# A nanobody against an arthropod fibronectin type-III domain

The target was a fibronectin type-III domain-containing protein from Arthropoda, possibly just one domain of it.

Target sequence: MALPYSPTNLRISDVTPTSVYLSWIYDGPIEDLRYFVIQYKAKDSNSNYEEISGVSTHFYTVTKLNPYTEYEFYVLAENHAGRGPPSVPAFMTTGETGD

Starting nanobody (VHH, 120 residues): EVQLVESGGGLVQAGGSLRLSCAASGFTFSIIMMYWYRQAPGKEREWVAAITNTGRIFYADSVKGRFTISRDNSKNTVYLQMNSLKPEDTAVYYCNVGVLVSTFLTRQYWGQGTQVTVSS

Co-folded model of the target and the binder:
């Protein structure tokens, strides 16, 4: 069984100091698809990527982010054969606190 | 004009090695992701490996430990070092790049492919 397709058109919107809204397109097979996985971290950090799995929608609000911090986001699809290729990454700097 | 030129394919015996290259040109852009795919006769195109502009690397399980993707930003070139080649690695190998075309949109471009044939 083939791996799922890469999600495309990963977009970031509704940016706040601590959250972002992600949306993407998936043109691959749906019947074998289990869910999407979001991976992210602060750009240029040495930390491991944070992961949100089990996403059944083509959008998601990522929360608990640090203010005024540039983050790198990927989305990938998973089926019973495993995880497919990641999307082209998207980058966004969260808002500043206050005002 | 965007151009992707793959090279390095050829005929090799099982257990052997090849190094593929993909040179990208014609962009004014941010190439932020480079992928290798392959397609064997009668099969769907399948993903092999990916590398980001920051050096994060991803592999399909079928090639982990045998293939190594790398990137030379000074030459806008991505490489695929293929070791311990097996007959099932026989395919046309394609380079695919992702670029930012706007704040909210990315686009992908494909090369013409290079043939890899692994004989037993």
């Amino acid at each position: 069984m083939a791996l799922p397709y890469s999600p495309t058109n990963l977009r970031i919107s509704d940016v706040t100091p601590t959250s972002v809204y992600l949306s993407w397109i998936y043109d691959g097979p749906i019947e074998d698809l289990r869910y999407f996985v979001i991976q992210y971290k602060a750009k240029d950090s040495n930390s491991n990527y944070e992961e949100i799995s089990g996403v059944s929608t083509h959008f998601y609000t990522v929360t608990k982010l640090n203010p005024y911090t540039e983050y790198e986001f990927y989305v990938l699809a998973e089926n019973h054969a495993g995880r497919g290729p990641p999307s082209v990454p998207a980058f966004m700097t969260t808002g500043e606190t206050g005002d | 004009e965007v151009q992707l030129v793959e090279s390095g394919g050829g005929l090799v015996q099982a257990g052997g090695s090849l190094r593929l290259s993909c040179a990208a040109s014609g962009f004014t852009f941010s190439i932020i992701m480079m992928y290798w795919y392959r397609q064997a006769p009668g099969k769907e195109r399948e993903w092999v490996a990916a590398i980001t502009n920051t050096g994060r690397i991803f592999y399909a399980d079928s090639v982990k430990g045998r293939f190594t993707i790398s990137r030379d930003n000074s030459k806008n070139t991505v490489y695929l070092q293929m070791n311990s080649l097996k007959p099932e690695d026989t395919a046309v190998y394609y380079c695919n790049v992702g670029v930012l075309v706007s704040t909210f949109l990315t686009r992908q471009y494909w090369g013409q492919g290079t043939q890899v044939t692994v004989s037993s």

Residues are numbered sequentially along each chain, not by an antibody scheme. The site on the target combined a proline-rich loop, from Gly84 to Pro89, with an adjoining strand surface bearing Gln39 and Tyr74. The nanobody's CDR1 and framework Trp47 lay against the loop, CDR2 covered the region around Tyr74, and CDR3 reached target Arg11.

All structures and effects on binding were computed by a predictive model, not measured. Each variant was built on and compared with the baseline, the best design up to that point.

## The proline-rich loop and the Tyr74 surface

Y35D+L105F ranked far lower than the starting design. In CDR1, Tyr35 had packed against target Pro85 and hydrogen-bonded to the backbone of Pro86 and Val88, while Leu105 in CDR3 had no stable contact. The variant could not be placed confidently on the target. Aspartate is short and charged, a poor substitute for a ring lying on proline, so position 35 was the likelier cause.

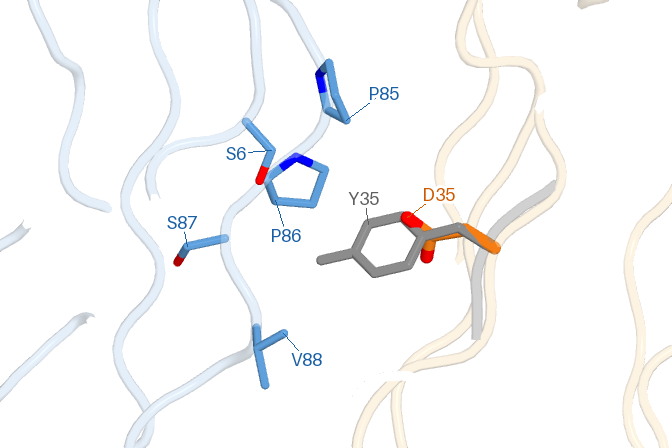
Y35D overlaid on the baseline pose near target Pro85, Pro86 and Val88, with the old side chain gray, the new one orange and target residues blue. In every panel, a dashed line is a polar contact in that particular model; a bond that most other predictions lack is treated as absent in the text.

R56I+T106F was predicted to be strongly deleterious. Arg56 in CDR2 had hydrogen-bonded to target Gln39 and lain against Tyr49 and Tyr74, whereas Thr106 in CDR3 only grazed target Asn9 and Val88. No reliable binding mode emerged. Isoleucine lacks arginine's reach and hydrogen-bond donors, but the bulky new ring at 106 could also have interfered.

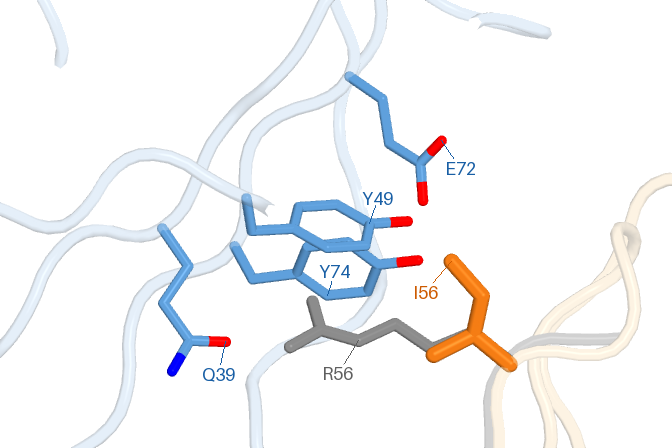
R56I overlaid on the baseline pose, with target Gln39, Tyr49 and Tyr74.

With M33F+Y35V, the modelled interface deteriorated sharply. Met33 in CDR1 had bridged the two halves of the site, touching target Tyr74, Val88 and Pro89. The variant's placement was uncertain. A rigid phenylalanine may not fit where flexible methionine did, and valine cannot supply Tyr35's hydrogen bonds, so either mutation could have been responsible.

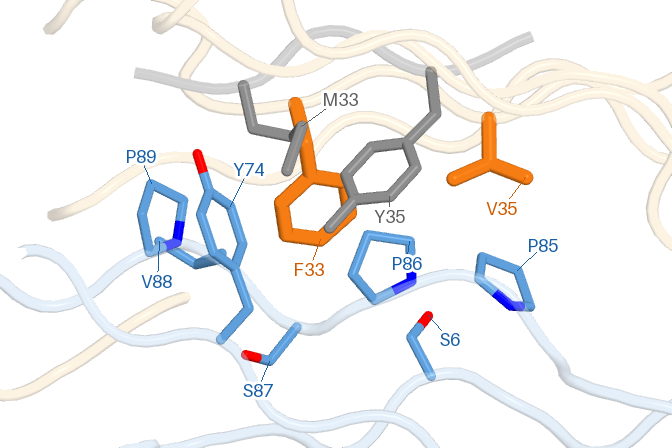
M33F+Y35V beside target Tyr74 and the loop from Pro85 to Pro89.

F58E+T106D also ranked far below the baseline. Phe58 in CDR2 had rested on target Tyr74 and Pro86, and the variant had no dependable pose. A carboxylate is costly to bury against such rings, which offered a plausible explanation, although the second acid at 106 was not tested separately.

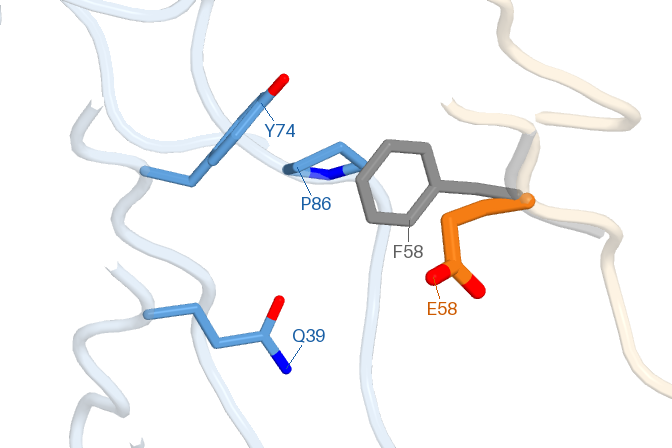
F58E overlaid on the baseline pose, with target Gln39, Tyr74 and Pro86.

A large deleterious effect was predicted for Y35E+F104R. The pair removed Tyr35 from the target loop and CDR3's Phe104 from target Arg11, and no convincing complex formed in the model. Glutamate is longer than aspartate but still has no aromatic face, and an arginine at 104 might be repelled by Arg11.

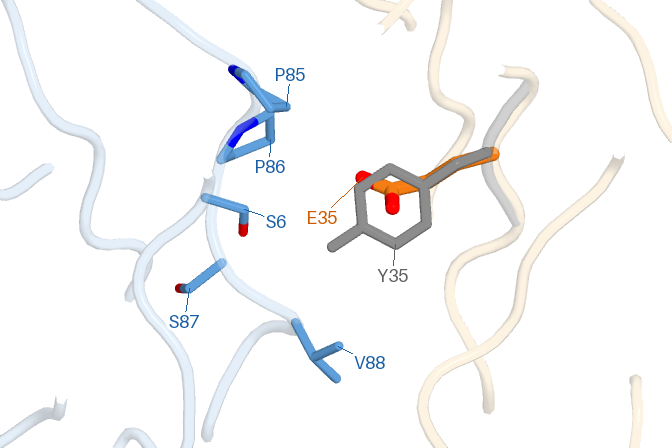
Y35E overlaid on the baseline pose, with target Pro85, Pro86 and Val88.

## CDR2 around Tyr74 and CDR3 near Arg11

T52I+L105I ranked lower. Thr52 in CDR2 had packed on target Tyr74; isoleucine kept that contact and added Pro89. Ile105 brushed target Arg11, binder Phe104 gained a contact with target Met92, and binder Thr106 hydrogen-bonded to the backbone of target Asn9. These gains did not explain the decline. One possibility was that the hydroxyl at 52 was worth more than extra nonpolar bulk.

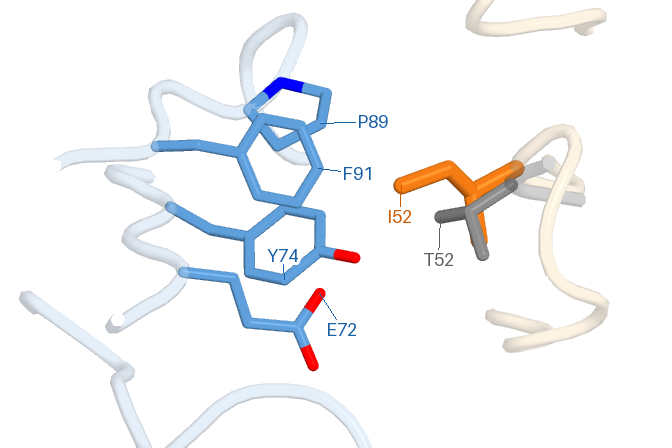
T52I among target Glu72, Tyr74, Pro89 and Phe91.

The modelled interface deteriorated severely with F58V+F104Y, leaving the nanobody's position unresolved. Valine probably could not span target Tyr74 and Pro86 as Phe58 had. Adding a hydroxyl to the ring facing target Arg11 was the milder chemical change, but the two effects could not be separated.

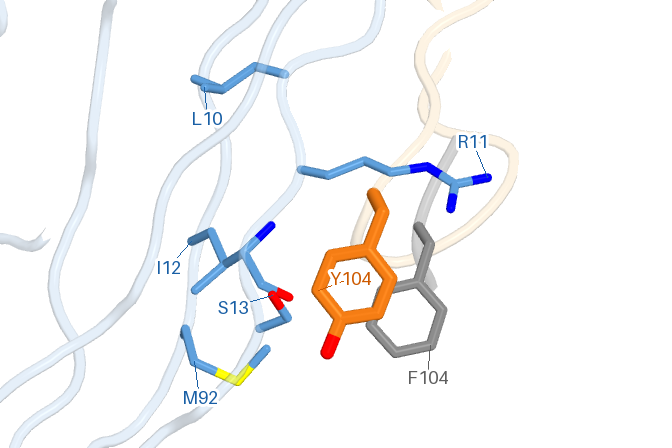
F104Y overlaid on the baseline pose, with target Arg11, Ile12 and Met92.

Y35I+T52S was predicted to be highly deleterious. No trustworthy pose was obtained. Isoleucine preserved hydrophobicity at 35 but offered neither a flat ring for target Pro85 nor a donor for the loop backbone. Serine removed only a methyl group beside target Tyr74, making position 35 the stronger suspect.

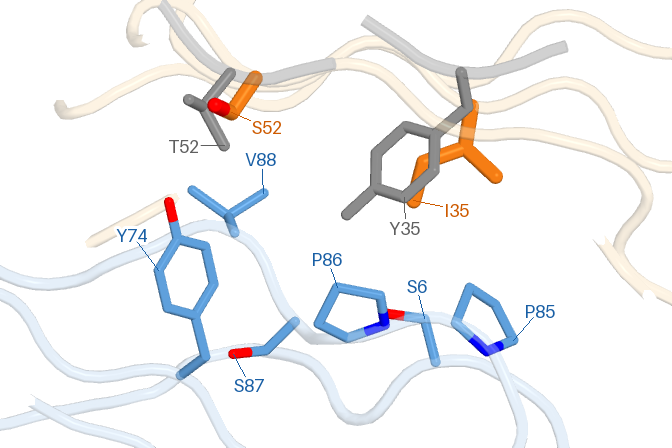
Y35I+T52S with target Tyr74, Pro85, Pro86 and Val88.

T52I+L105G ranked below the baseline, and its binding mode was uncertain. Leu105 had made no lasting target contact, though glycine could have loosened CDR3. Two lower-ranked variants now shared Ile52, suggesting that a larger, nonpolar side chain suited the spot beside target Tyr74 poorly. Both had also lost Leu105, however, so this remained tentative.

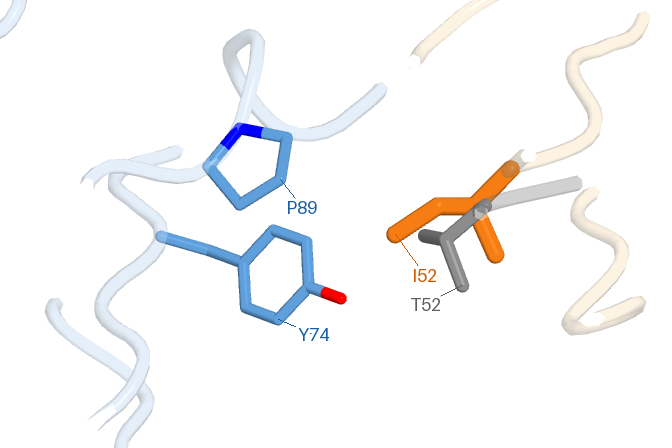
T52I with target Tyr74 and Pro89.

## CDR1, the loop and the margins of CDR3

With F29D+I32L, the modelled interface improved. Both positions lie in CDR1, and neither phenylalanine nor aspartate at 29 touched the target consistently. Leu32 kept isoleucine's contacts with target Val88 and Pro89 and also reached Phe91. Leucine branches farther from the backbone, which may have suited this nonpolar patch, although an indirect contribution from Asp29 was possible. Both mutations entered the baseline.

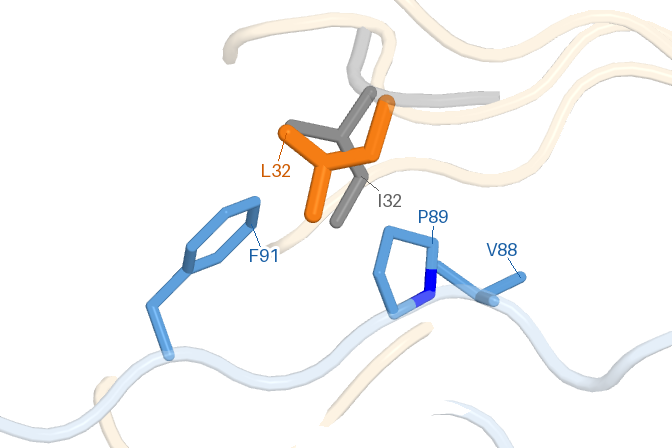
I32L against target Val88, Pro89 and Phe91.

Y35F+A50K ranked far lower than this new baseline, and the model could not settle on a pose. Phenylalanine kept the ring at 35 but lacked the hydroxyl suited to bonding with the target loop's backbone. In CDR2, Ala50 had just touched target Pro86, and a long, charged lysine may have crowded that spot. The pair therefore could not establish the value of the hydroxyl alone.

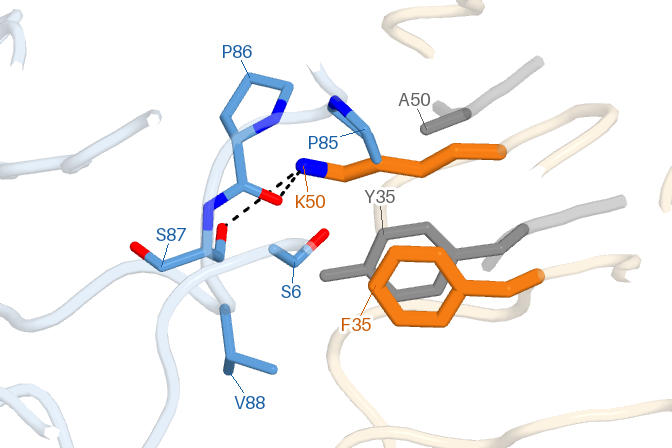
Y35F+A50K near target Pro85, Pro86 and Val88.

L100A+R107K was predicted to be beneficial. Neither CDR3 position had a persistent target contact before or after, so contacts did not account for the gain. An effect on the loop's conformation was conceivable, but could not be assigned to either mutation. Both were carried forward.

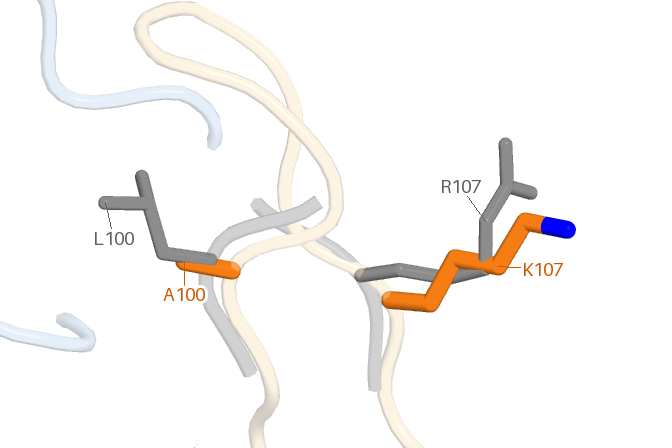
L100A+R107K, with no target residue close enough to be drawn.

Q108N ranked lower. Gln108 in CDR3 had lightly touched target Thr8, and the shorter asparagine grazed both Thr8 and Val88. Such marginal contacts gave no clear reason for the decline, and glutamine was retained.

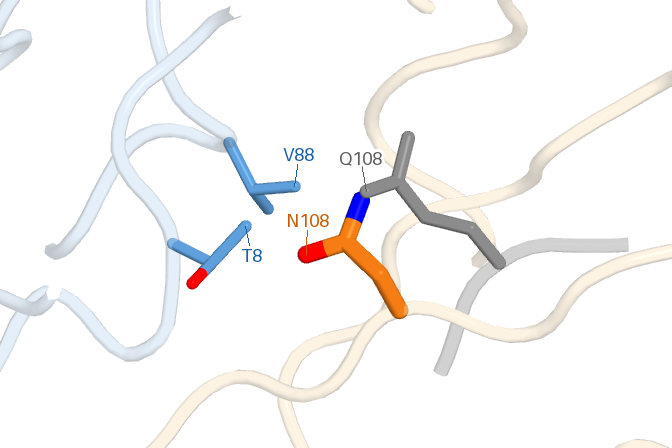
Q108N with target Thr8 and Val88.

## CDR2 across the strand surface

T52S on its own improved the modelled interface greatly. Threonine had only packed against target Tyr74, whereas serine both packed and hydrogen-bonded to it. Nearby, binder Ala50 settled onto target Pro86, and binder Thr54 gained packing and a hydrogen bond with target Glu72. Removing one methyl group apparently let CDR2 sit closer and orient its hydroxyls better. This fitted the lower ranks of the Ile52 variants and pointed to Y35I as the problem in Y35I+T52S. Ser52 joined the baseline.

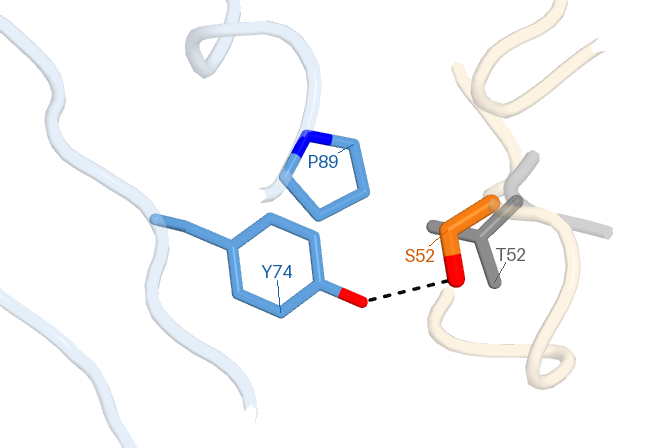
T52S beside target Tyr74 and Pro89.

N53F+F58I was predicted to be strongly deleterious. In the baseline, binder Asn53 lay against target Phe91, but phenylalanine at 53 made no stable contact despite the prospect of ring stacking. Phe58 had covered target Tyr74, Leu76 and Pro86, while isoleucine reached only Pro86. Binder Met33 and Ala50 also lost target Pro86, and binder Thr54 no longer packed on target Glu72. Together with the glutamate and valine variants, this suggested that position 58 needed a broad ring, though none of those mutations was tested alone.

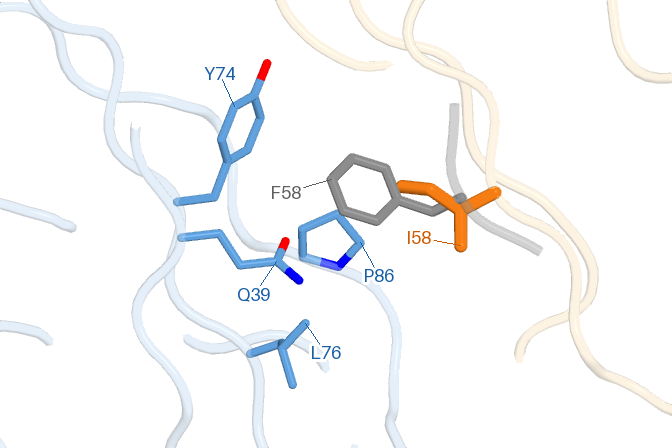
F58I with target Tyr74, Leu76 and Pro86.

The modelled interface deteriorated with R56G+T106A. Glycine lost Arg56's hydrogen bond to target Gln39 and barely reached Tyr49 and Tyr74. Ala106 still packed on target Val88, as threonine had in this baseline. Elsewhere, binder Trp47 lost target Leu3, and binder Phe58 lost target Leu76. The missing arginine seemed the likelier cause, in keeping with the earlier Ile56 variant.

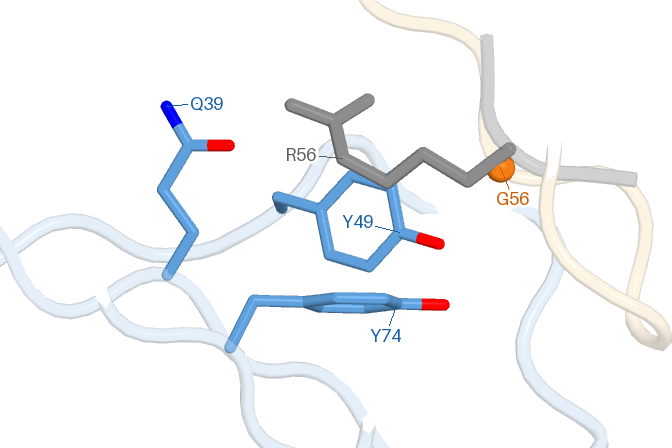
R56G with target Gln39, Tyr49 and Tyr74.

S52R+N53S ranked much lower. Arg52 kept serine's packing and hydrogen bond with target Tyr74, and added a hydrogen bond to Tyr49 and a salt bridge with Glu72. Ser53, however, lost target Phe91, and the nanobody shifted. Binder Tyr35 gained target Ser6, and binder Tyr37 gained Tyr5 and the Ser6 backbone. Meanwhile, binder Met33 came away from target Tyr74 and Pro86, and binder Ala50 from Pro86. Arginine's bulk may have displaced this central packing at a cost the new polar contacts could not repay, although N53S may have contributed.

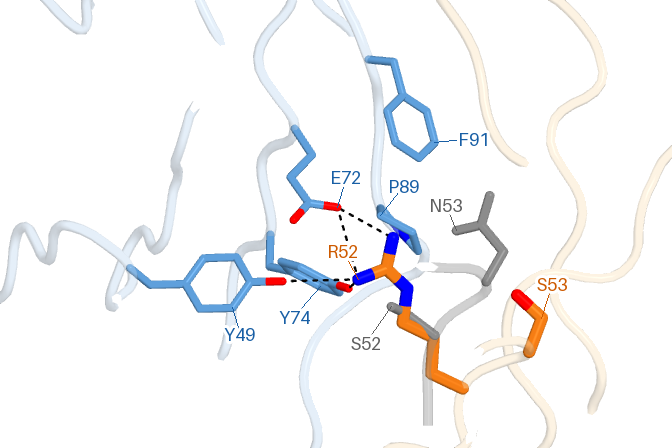
S52R+N53S with target Tyr49, Glu72, Tyr74 and Phe91.

## The base of CDR3

G98R was predicted to be essentially neutral. Gly98 had barely met target Val88, while arginine packed against it and hydrogen-bonded to target Ser6. At the same time, binder Leu32 and Met33 lost target Pro89, and binder Tyr35 lost its hydrogen bond to the Val88 backbone. The gains and losses appeared to cancel, and the baseline kept glycine.

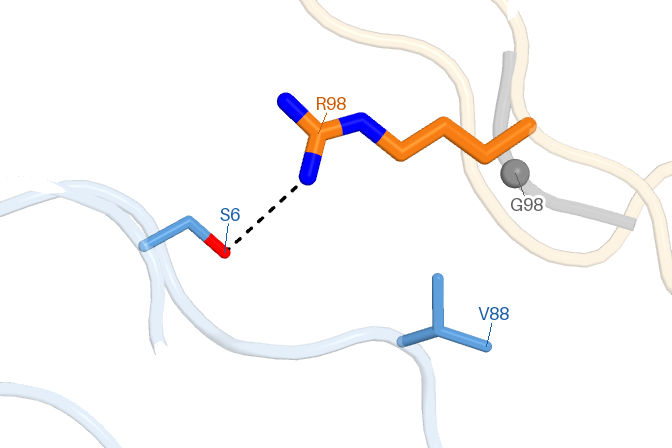
G98R with target Ser6 and Val88.

## The interface as a whole

The best design carried F29D+I32L+T52S+L100A+R107K. It ranked far higher than the starting nanobody, and its interface was predicted with confidence.

Final sequence: EVQLVESGGGLVQAGGSLRLSCAASGFTDSILMMYWYRQAPGKEREWVAAISNTGRIFYADSVKGRFTISRDNSKNTVYLQMNSLKPEDTAVYYCNVGVAVSTFLTKQYWGQGTQVTVSS

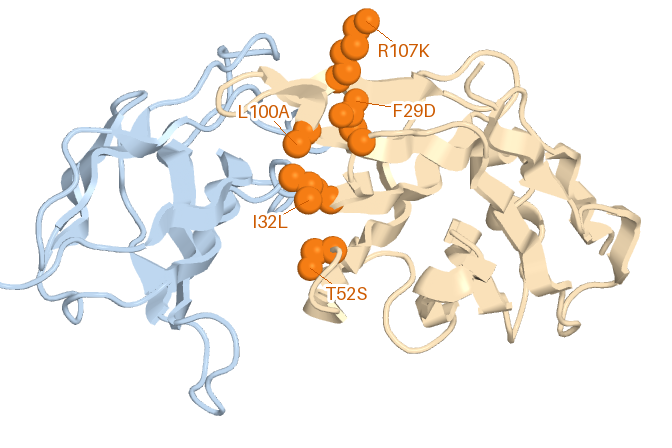
The whole final complex, with the target pale blue, the binder pale orange and the side chains that differ from the start as orange spheres.

On the target's proline-rich loop, the predictions favored aromatic and aliphatic packing combined with hydrogen bonds to the backbone. Binder Tyr35 supplied both, and every variant that replaced it ranked far lower, though always alongside a second mutation. Flexible Met33 linked the loop to target Tyr74, Trp47 covered target Leu3, Gly84 and Pro85, and small Ala50 fitted against Pro86. Leu32 covered target Val88 and Pro89, although its Phe91 contact did not persist in the final model.

Around target Tyr74, the clearest preference was for a small hydroxyl side chain at binder position 52, with Thr54 hydrogen-bonding to target Glu72 and Tyr74 and Asn53 resting on Phe91. The predictions also favored an aromatic ring at 58 and a long hydrogen-bond donor such as arginine at 56, reaching target Gln39. CDR3 contributed at the edge, through Phe104 on target Arg11 and Thr106 on Val88.

The predictions argued against bulk at 52, against acidic or aliphatic replacements for the rings at 35 and 58, and against shortening Arg56. Added contacts brought no predicted benefit when they came at the expense of the packing on target Tyr74 and the proline-rich loop.